Engineer: The target is a DUF4376 domain-containing protein from Parabacteroides: MELTLKDRVLILNNVLPMYDSRKNIGLKISVTDKIKLSDTEQKDIVTTPVGNGEFEVSFKTVDAMTGIKSFDFTDDELMYLKQRVDFIDRNGMFSAETIESYTKILDEPFVSADKQAEWNKAQGMDTEQ

The starting nanobody, numbered sequentially along its chain, is: QVQLQESGGGLVQAGGSLRLSCAASGRTFFITTMGWFRQAPGKEREFVATIMLNIDIPYYTDSVKGRFTISRDNAKNTVYLQMNSLKPDDTAVYYCAARNSGSLRLRSSKSYDYWGQGTQVTVSS

Folding the sequences together gives this model.
Amino acid sequence: MELTLKDRVLILNNVLPMYDSRKNIGLKISVTDKIKLSDTEQKDIVTTPVGNGEFEVSFKTVDAMTGIKSFDFTDDELMYLKQRVDFIDRNGMFSAETIESYTKILDEPFVSADKQAEWNKAQGMDTEQ
Amino acid sequence: QVQLQESGGGLVQAGGSLRLSCAASGRTFFITTMGWFRQAPGKEREFVATIMLNIDIPYYTDSVKGRFTISRDNAKNTVYLQMNSLKPDDTAVYYCAARNSGSLRLRSSKSYDYWGQGTQVTVSS
Repeated sequence: MELTLKDRVLILNNVLPMYDSRKNIGLKISVTDKIKLSDTEQKDIVTTPVGNGEFEVSFKTVDAMTGIKSFDFTDDELMYLKQRVDFIDRNGMFSAETIESYTKILDEPFVSADKQAEWNKAQGMDTEQ
Repeated sequence: QVQLQESGGGLVQAGGSLRLSCAASGRTFFITTMGWFRQAPGKEREFVATIMLNIDIPYYTDSVKGRFTISRDNAKNTVYLQMNSLKPDDTAVYYCAARNSGSLRLRSSKSYDYWGQGTQVTVSS
């Protein structure tokens, strides 16, 4: 799964919860260990003007702003991420700034066809993707 | 519905310290970021500090870097602003703010969904 630094920050802070079941916290720890920011990456996060007196979190380097890193999630980890994003969606917590990142998670295919079918059934959709 | 209650404001001499607290209550489950803004008389409200609650990453306006520290206690739904080496220019009403959106516009007051009543900080020379 290809993630920008913005995608990783949103997963770490917004998608992954502070509290969950023991099993799910195990999956959170595993995902966190894969995508956590290095000290250098954390220092690349800055604020920049975006007009109208507003500022946005941004990144100092071109690689931090546009760079994509590839991460391999297990199907169990991906299922957890999709379930978390679905929960955010059902509670109306998508925004214009998060929708691209959250949709990337929802659209990522499972490795296992059985896991993909399980997800499709949970969504109430009998259609193949 | 989220309610924010600030405490810890007061009068202090220049060079002194204060610690502000902001407790969040109500439907706090989706709160992802909390922070502090301040407004001096005759000035616009300005960003002071914010923290991403889950990953514990703080951001500061330049004038407070090295003097102010924001921290959180997620079990209590509370953030703190430790203010050291206070200057008369730090005199303002300090407002706690919180957001449940995933916006990364951390310094914009318009991106915060909930606000406290404010607490007065006065730094005498």

Analyst: Every structure and binding outcome here is computed rather than measured.

Engineer: Would the M52P/I55L/I57D/R105D variant be a stronger or a weaker candidate for binding?

Analyst: Much weaker, the prediction says, with no reliable pose. In the starting binder, CDR2 residues Met52, Ile55 and Ile57 rest against the target's helical Val9, Leu12, Asn13 and Gln42. Arg105 in CDR3 forms salt bridges with target Glu54 and Glu97, which could repel an aspartate, though no single mutation can be blamed.

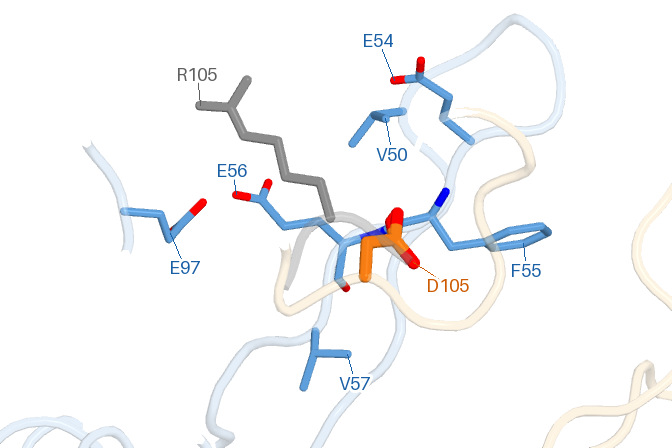
R105D near target Glu54, Glu56 and Glu97, with the old side chain gray, the new one orange and target residues blue. Dashes in these pictures mark polar contacts in a single prediction; the text follows the consensus of the predictions, so the two can differ.

Engineer: Does G102L/S103R/R105L, all in CDR3, reduce the binder's affinity?

Analyst: Yes, predicted affinity falls sharply. Leu102 reaches target Asn14, Ile88 and Met93, which glycine did not pack against. But Arg103 gives up serine's hydrogen bond to target Glu97, and Leu105 loses the salt bridges. The added packing may not repay those polar losses.

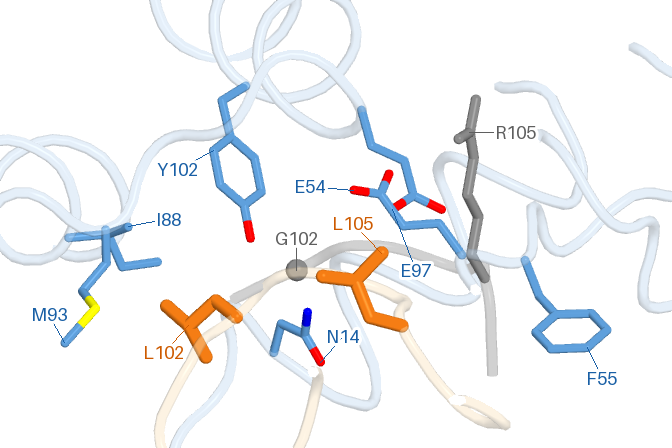
G102L and R105L with target Asn14, Glu54, Ile88, Met93 and Glu97.

Engineer: If F29Q/T32P/N54L/L106I were made, would binding suffer?

Analyst: Yes, badly in the model, which finds no convincing pose. The binder's Phe29 in CDR1 and Leu106 in CDR3 normally touch target Phe87 and Val57, while the backbones of Thr32 and Asn54 hydrogen-bond to target Asn13. Proline could distort that arrangement, and leucine cannot copy Asn54's side-chain bond to the target's Leu16 backbone.

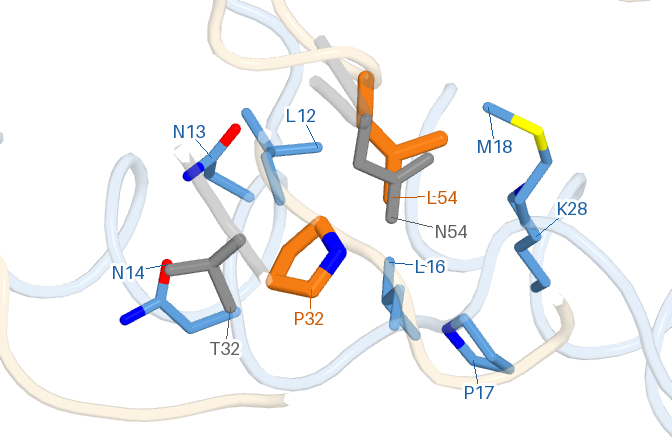
N54L and T32P with target Asn13, Asn14, Leu16 and Met18.

Engineer: Is M52A/I55L/L106V expected to be affinity-enhancing or affinity-reducing?

Analyst: Expected to be strongly reducing, and the pose is again uncertain. Alanine and valine shorten binder side chains that lay against target Val9, Asn13 and Val57, so they may leave gaps. Leu55's share is unknown.

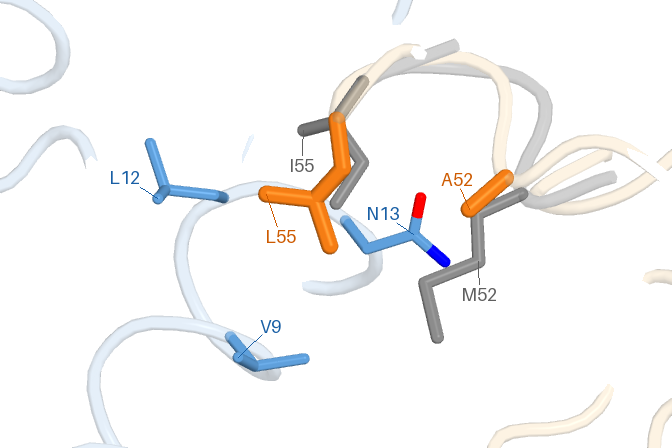
I55L and M52A with target Val9, Leu12 and Asn13.

Engineer: Is F30I/M52H/N54S/R107K likely to strengthen binding?

Analyst: No, it probably weakens it greatly, and no dependable pose emerges. Each mutation alters a contact: binder Phe30 with target Phe87, Asn91 and Met93, Met52 and Asn54 with target Asn13, and Arg107 in CDR3 with target Thr47 and Phe55. Their effects cannot be separated.

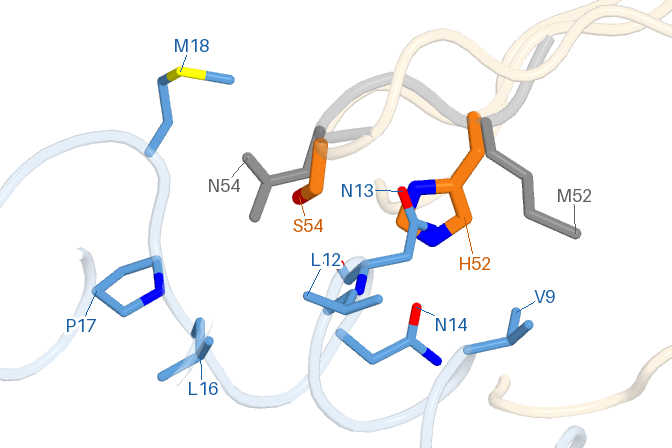
N54S and M52H, laid onto the earlier design's pose, with target Val9, Asn13, Leu16 and Met18.

Engineer: Would F30I/T32Q make a stronger or a weaker candidate?

Analyst: Weaker, by the prediction. Binder Gln32 keeps threonine's contacts with target Asn13 and Asn14, but Ile30 leaves target Phe87 and Asn91 and only grazes Met93. That suggests this patch needs the reach of an aromatic ring.

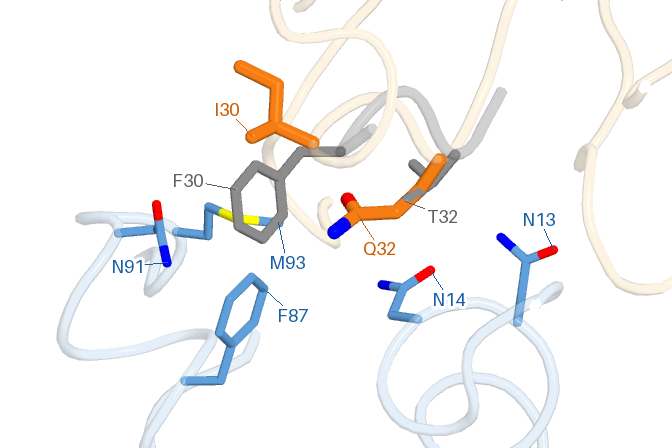
F30I and T32Q with target Asn13, Asn14, Phe87, Asn91 and Met93.

Engineer: Does I55T/L104I/R107G reduce affinity?

Analyst: Yes, the computed drop is large. Binder Gly107 loses arginine's hold on target Thr47 and Phe55, and Ile57 leaves target Gln42. Yet Thr55 adds a hydrogen bond to target Asn13, and Ile104 in CDR3 keeps its backbone pairing with target Val57 while reaching Leu10. The contacts don't explain so large a fall.

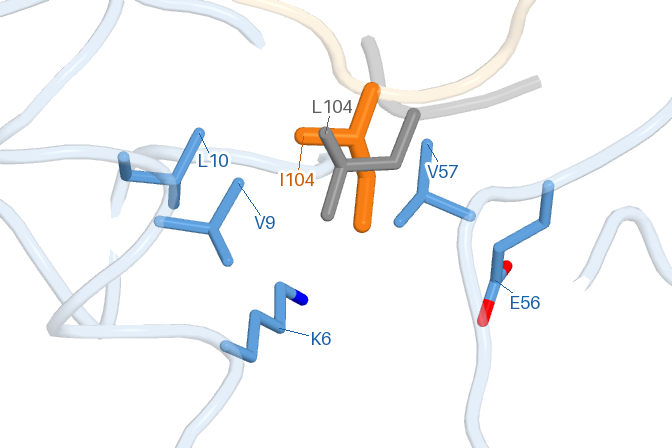
L104I with target Lys6, Val9, Leu10 and Val57.

Engineer: If M52W/S103G/R107G were made, would binding suffer?

Analyst: No, predicted binding improves, and this becomes the working design. Binder Trp52 puts a broader surface against target Val9 and Asn13. Gly107 now pairs backbone to backbone with target Phe55, while the binder's framework Phe47 and CDR2 Tyr59 gain packing on the target's strands. Closer packing may outweigh the bonds that binder positions 103 and 105 lose to target Glu97. R107G was also in the previous trial, so its effect may depend on its partners.

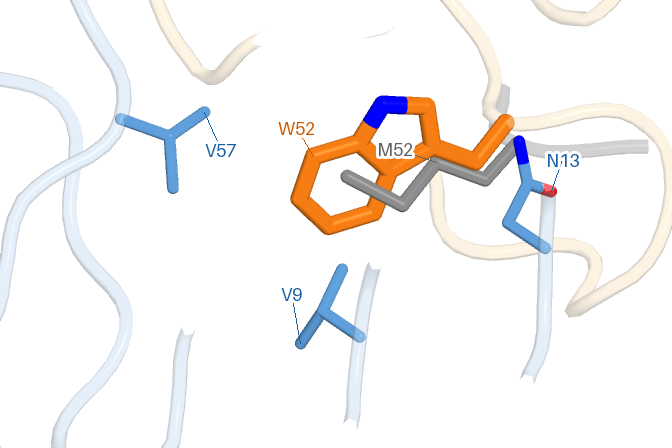
M52W with target Val9, Asn13 and Val57.

Engineer: Is N54R/S101G expected to enhance or reduce affinity?

Analyst: Expected to enhance it, so both mutations join the working design. Binder Arg54 hydrogen-bonds to the target backbone at Asn13, Asn14 and Leu16, where asparagine had been reaching only Asn13. Arginine suits the exposed carbonyls at the end of a helix, which may offset its closeness to target Arg84. CDR3 position 101 makes little contact before or after, though glycine could help the loop settle.

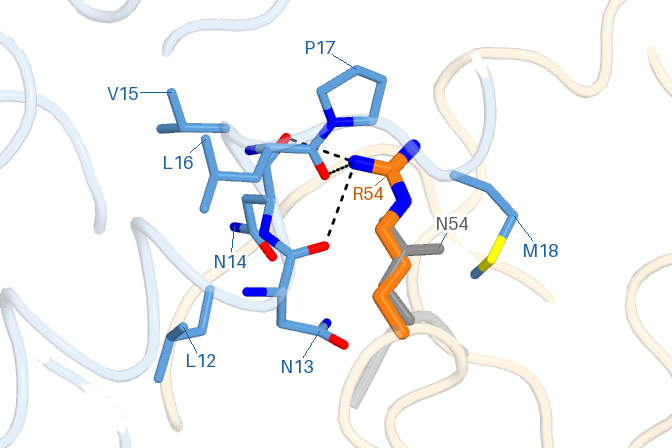
N54R with target Asn13, Asn14, Leu16 and Met18.

Engineer: Is I55L/R105S likely to strengthen binding?

Analyst: No, it is probably neutral, and the working design stays. Binder Leu55 adds target Val9 to its contacts. Ser105 gives up arginine's salt bridge, by now with target Glu56, but hydrogen-bonds to Glu97, which also gains a salt bridge from binder Arg99. The gains and losses may cancel.

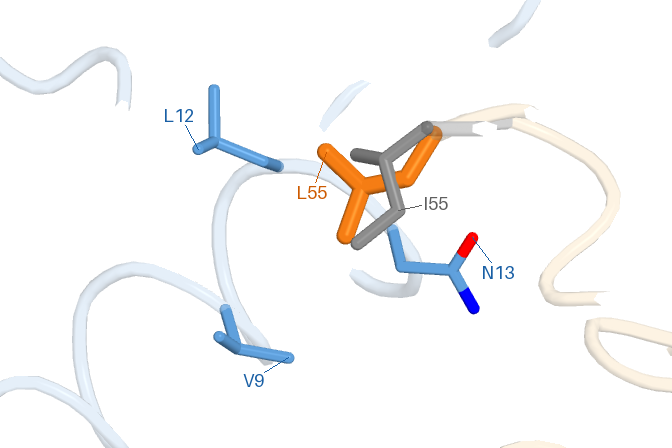
I55L with target Val9, Leu12 and Asn13.

Engineer: Would F29Y/F30Y/G102S be a stronger or a weaker candidate?

Analyst: Far weaker, as modelled. Binder Tyr29 gains contacts with target Pro17 and Arg84, but Tyr30 loses Met93. Ser102 lacks glycine's backbone bond to target Asn14, and binder Arg54 lets go of target Leu16. These changes may unsettle the grip on the helix end.

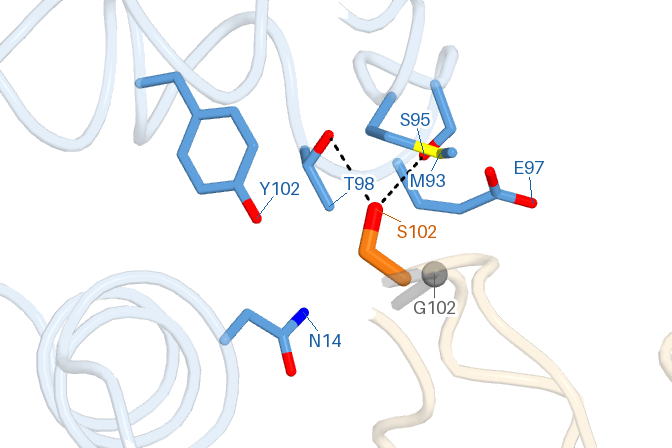
G102S with target Asn14, Met93, Ser95, Glu97 and Thr98.

Engineer: Does I55L/G102Y reduce affinity?

Analyst: Yes, it lowers the predicted affinity. Binder Leu55 again reaches target Val9, and Tyr102 lies against target Lys6, Leu10, Glu97 and Thr98, with Gly101 taking over the bond to Asn14. However, binder Gly103 loses a backbone bond to target Glu97, and Leu104 leaves target Lys6. It is unclear why the balance is unfavorable.

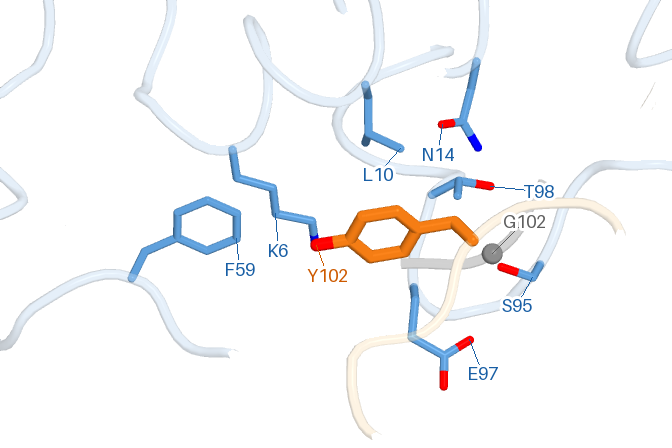
G102Y with target Lys6, Leu10, Asn14, Glu97 and Thr98.

Engineer: With Y59D/G101K, would binding suffer?

Analyst: Yes, heavily, according to the prediction. Binder Tyr59 covers target Ile45, Thr47, Phe55 and Val57, a largely hydrophobic strand surface, whereas aspartate engages only Thr47. Lys101 finds little to hold, and binder Gly102 and Gly103 lose their backbone bonds to target Asn14 and Glu97. Either mutation could be costly.

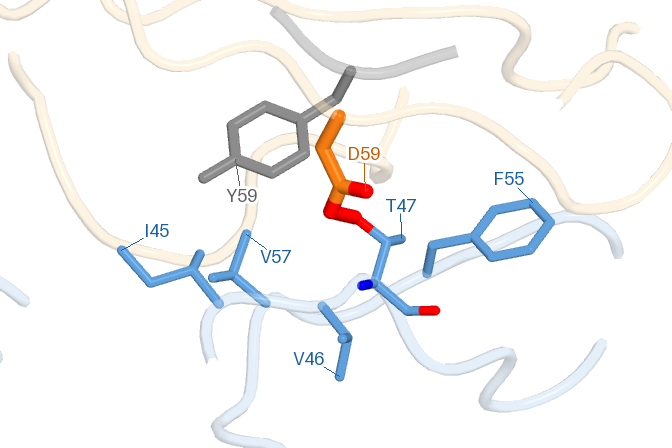
Y59D with target Ile45, Thr47, Phe55 and Val57.

Engineer: Is I31V/T32N/P58T/G107F expected to be enhancing or reducing?

Analyst: Expected to be reducing. Binder positions 31 and 58 make no lasting target contact, and Asn32 keeps the backbone bond to target Asn13. Phe107 spreads over target Thr47 and Phe55 through Val57, but the backbone pairings of binder 107 with Phe55 and Leu104 with Val57 disappear, as does binder Ile55's bond to Asn13. The ring may gain packing at the expense of backbone fit.

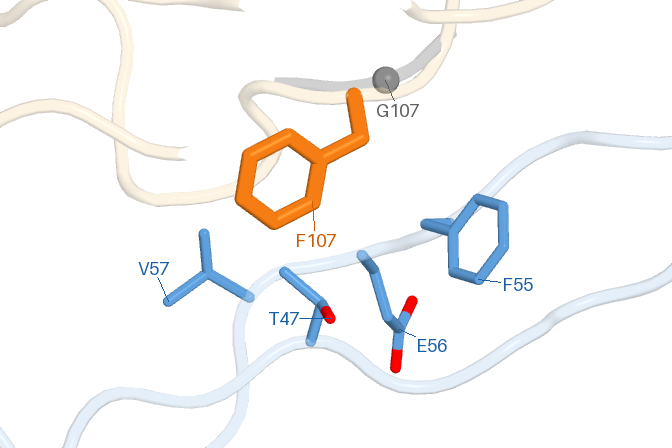
G107F with target Thr47, Phe55, Glu56 and Val57.

Engineer: Is F29D/T32S/R99L/G102Y likely to strengthen binding?

Analyst: Yes, likely, and this becomes the working design. Binder Tyr102 again lies against target Lys6, Leu10, Glu97 and Thr98, with Gly101 bonding to Asn14. Asp29 still touches target Phe87, Ser32 keeps the bond to Asn13, and position 99 stays out of steady contact. The binder's Ile55 gains target Val9, and its framework Ala75 bonds to target Tyr19. Since G102Y fared worse alongside I55L, the credit belongs to the combination.

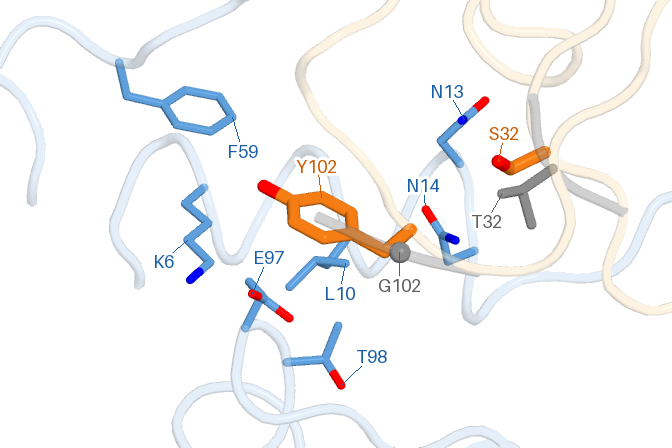
G102Y and T32S with target Lys6, Leu10, Asn13, Glu97 and Thr98.

Engineer: Would D29T/Y102H/R105V/S108N be a stronger or a weaker candidate?

Analyst: Much weaker, the model suggests. Binder Thr29 stays on target Phe87, but His102 only brushes the target, and Val105 loses the salt bridge to Glu56. Asn108 in CDR3 trades packing on target Glu54 for a backbone bond with Phe55, while binder Leu104 loses its pairing with Val57. CDR3 seems to lose several supports together.

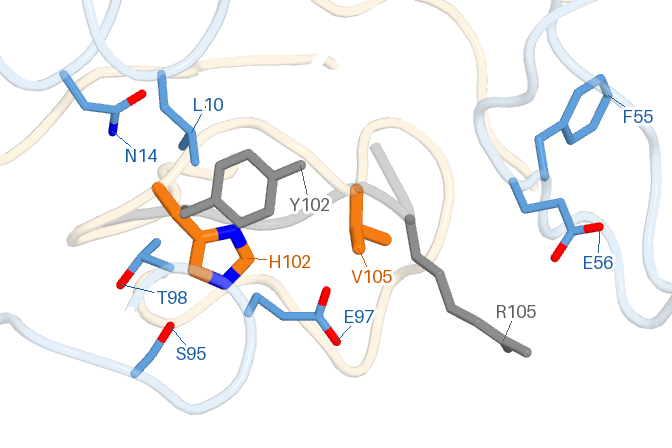
Y102H and R105V with target Leu10, Glu56, Glu97 and Thr98.

Engineer: Does D29E/I57P/G101P/G107S reduce affinity?

Analyst: Yes, severely in the prediction, leaving no trustworthy pose. Binder Gly101 had bonded to target Asn14 through its backbone, and proline both stiffens a backbone and removes its amide hydrogen. Pro57 also replaces the isoleucine on target Gln42. The prolines are plausible causes, but neither is separated from the changes near target Phe87 and Phe55.

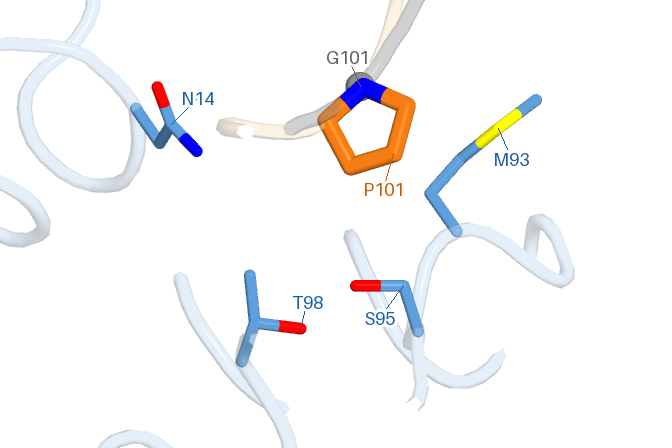
G101P with target Asn14, Met93, Ser95 and Thr98.

Engineer: Which design is best overall?

Analyst: The one carrying F29D/T32S/M52W/N54R/R99L/S101G/G102Y/S103G/R107G. It is predicted to bind far better than the start, with a confidently modelled interface. Its sequence is: QVQLQESGGGLVQAGGSLRLSCAASGRTDFISTMGWFRQAPGKEREFVATIWLRIDIPYYTDSVKGRFTISRDNAKNTVYLQMNSLKPDDTAVYYCAALNGYGLRLGSSKSYDYWGQGTQVTVSS

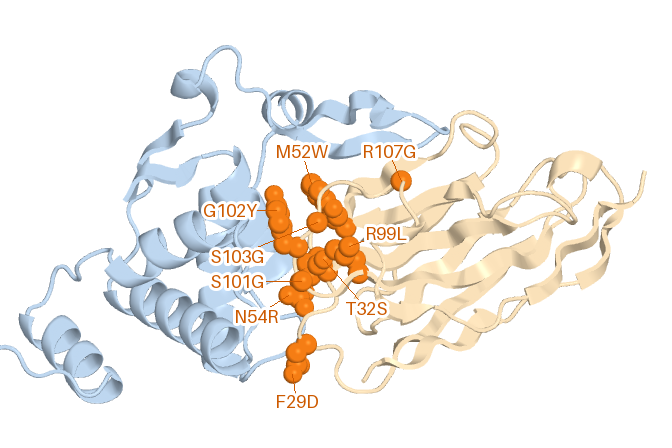
The final complex, with the target pale blue, the binder pale orange and side chains that differ from the start as orange spheres.

Engineer: What does this target want from a binder?

Analyst: The predictions favor a grip on the helix end at target Asn13 and Asn14, through backbone bonds from binder positions 32, 54 and 101 and an arginine at 54 that reaches the target's backbone. Beside it, they favor a large hydrophobe such as binder Trp52 and an aliphatic residue at 55, both against target Val9.

On the strands around target Phe55 and Val57, they favor binder Phe47, Tyr59 and Leu106, with Leu104 pairing its backbone to Val57. Binder Phe30 suits the patch around target Phe87 and Met93. The target's nearby glutamates seem to want arginine or a hydrogen-bonding residue at binder 105. The best design also has glycines at 101, 103 and 107 and tyrosine at 102, though Gly107 and Tyr102 succeeded only in some combinations.

The predictions argue against prolines in the contacting loops, smaller side chains at binder 30, 52 or 59, acidic or hydrophobic residues at 105, and bulk that costs backbone hydrogen bonds. Because the mutations came in groups, each preference is an inference.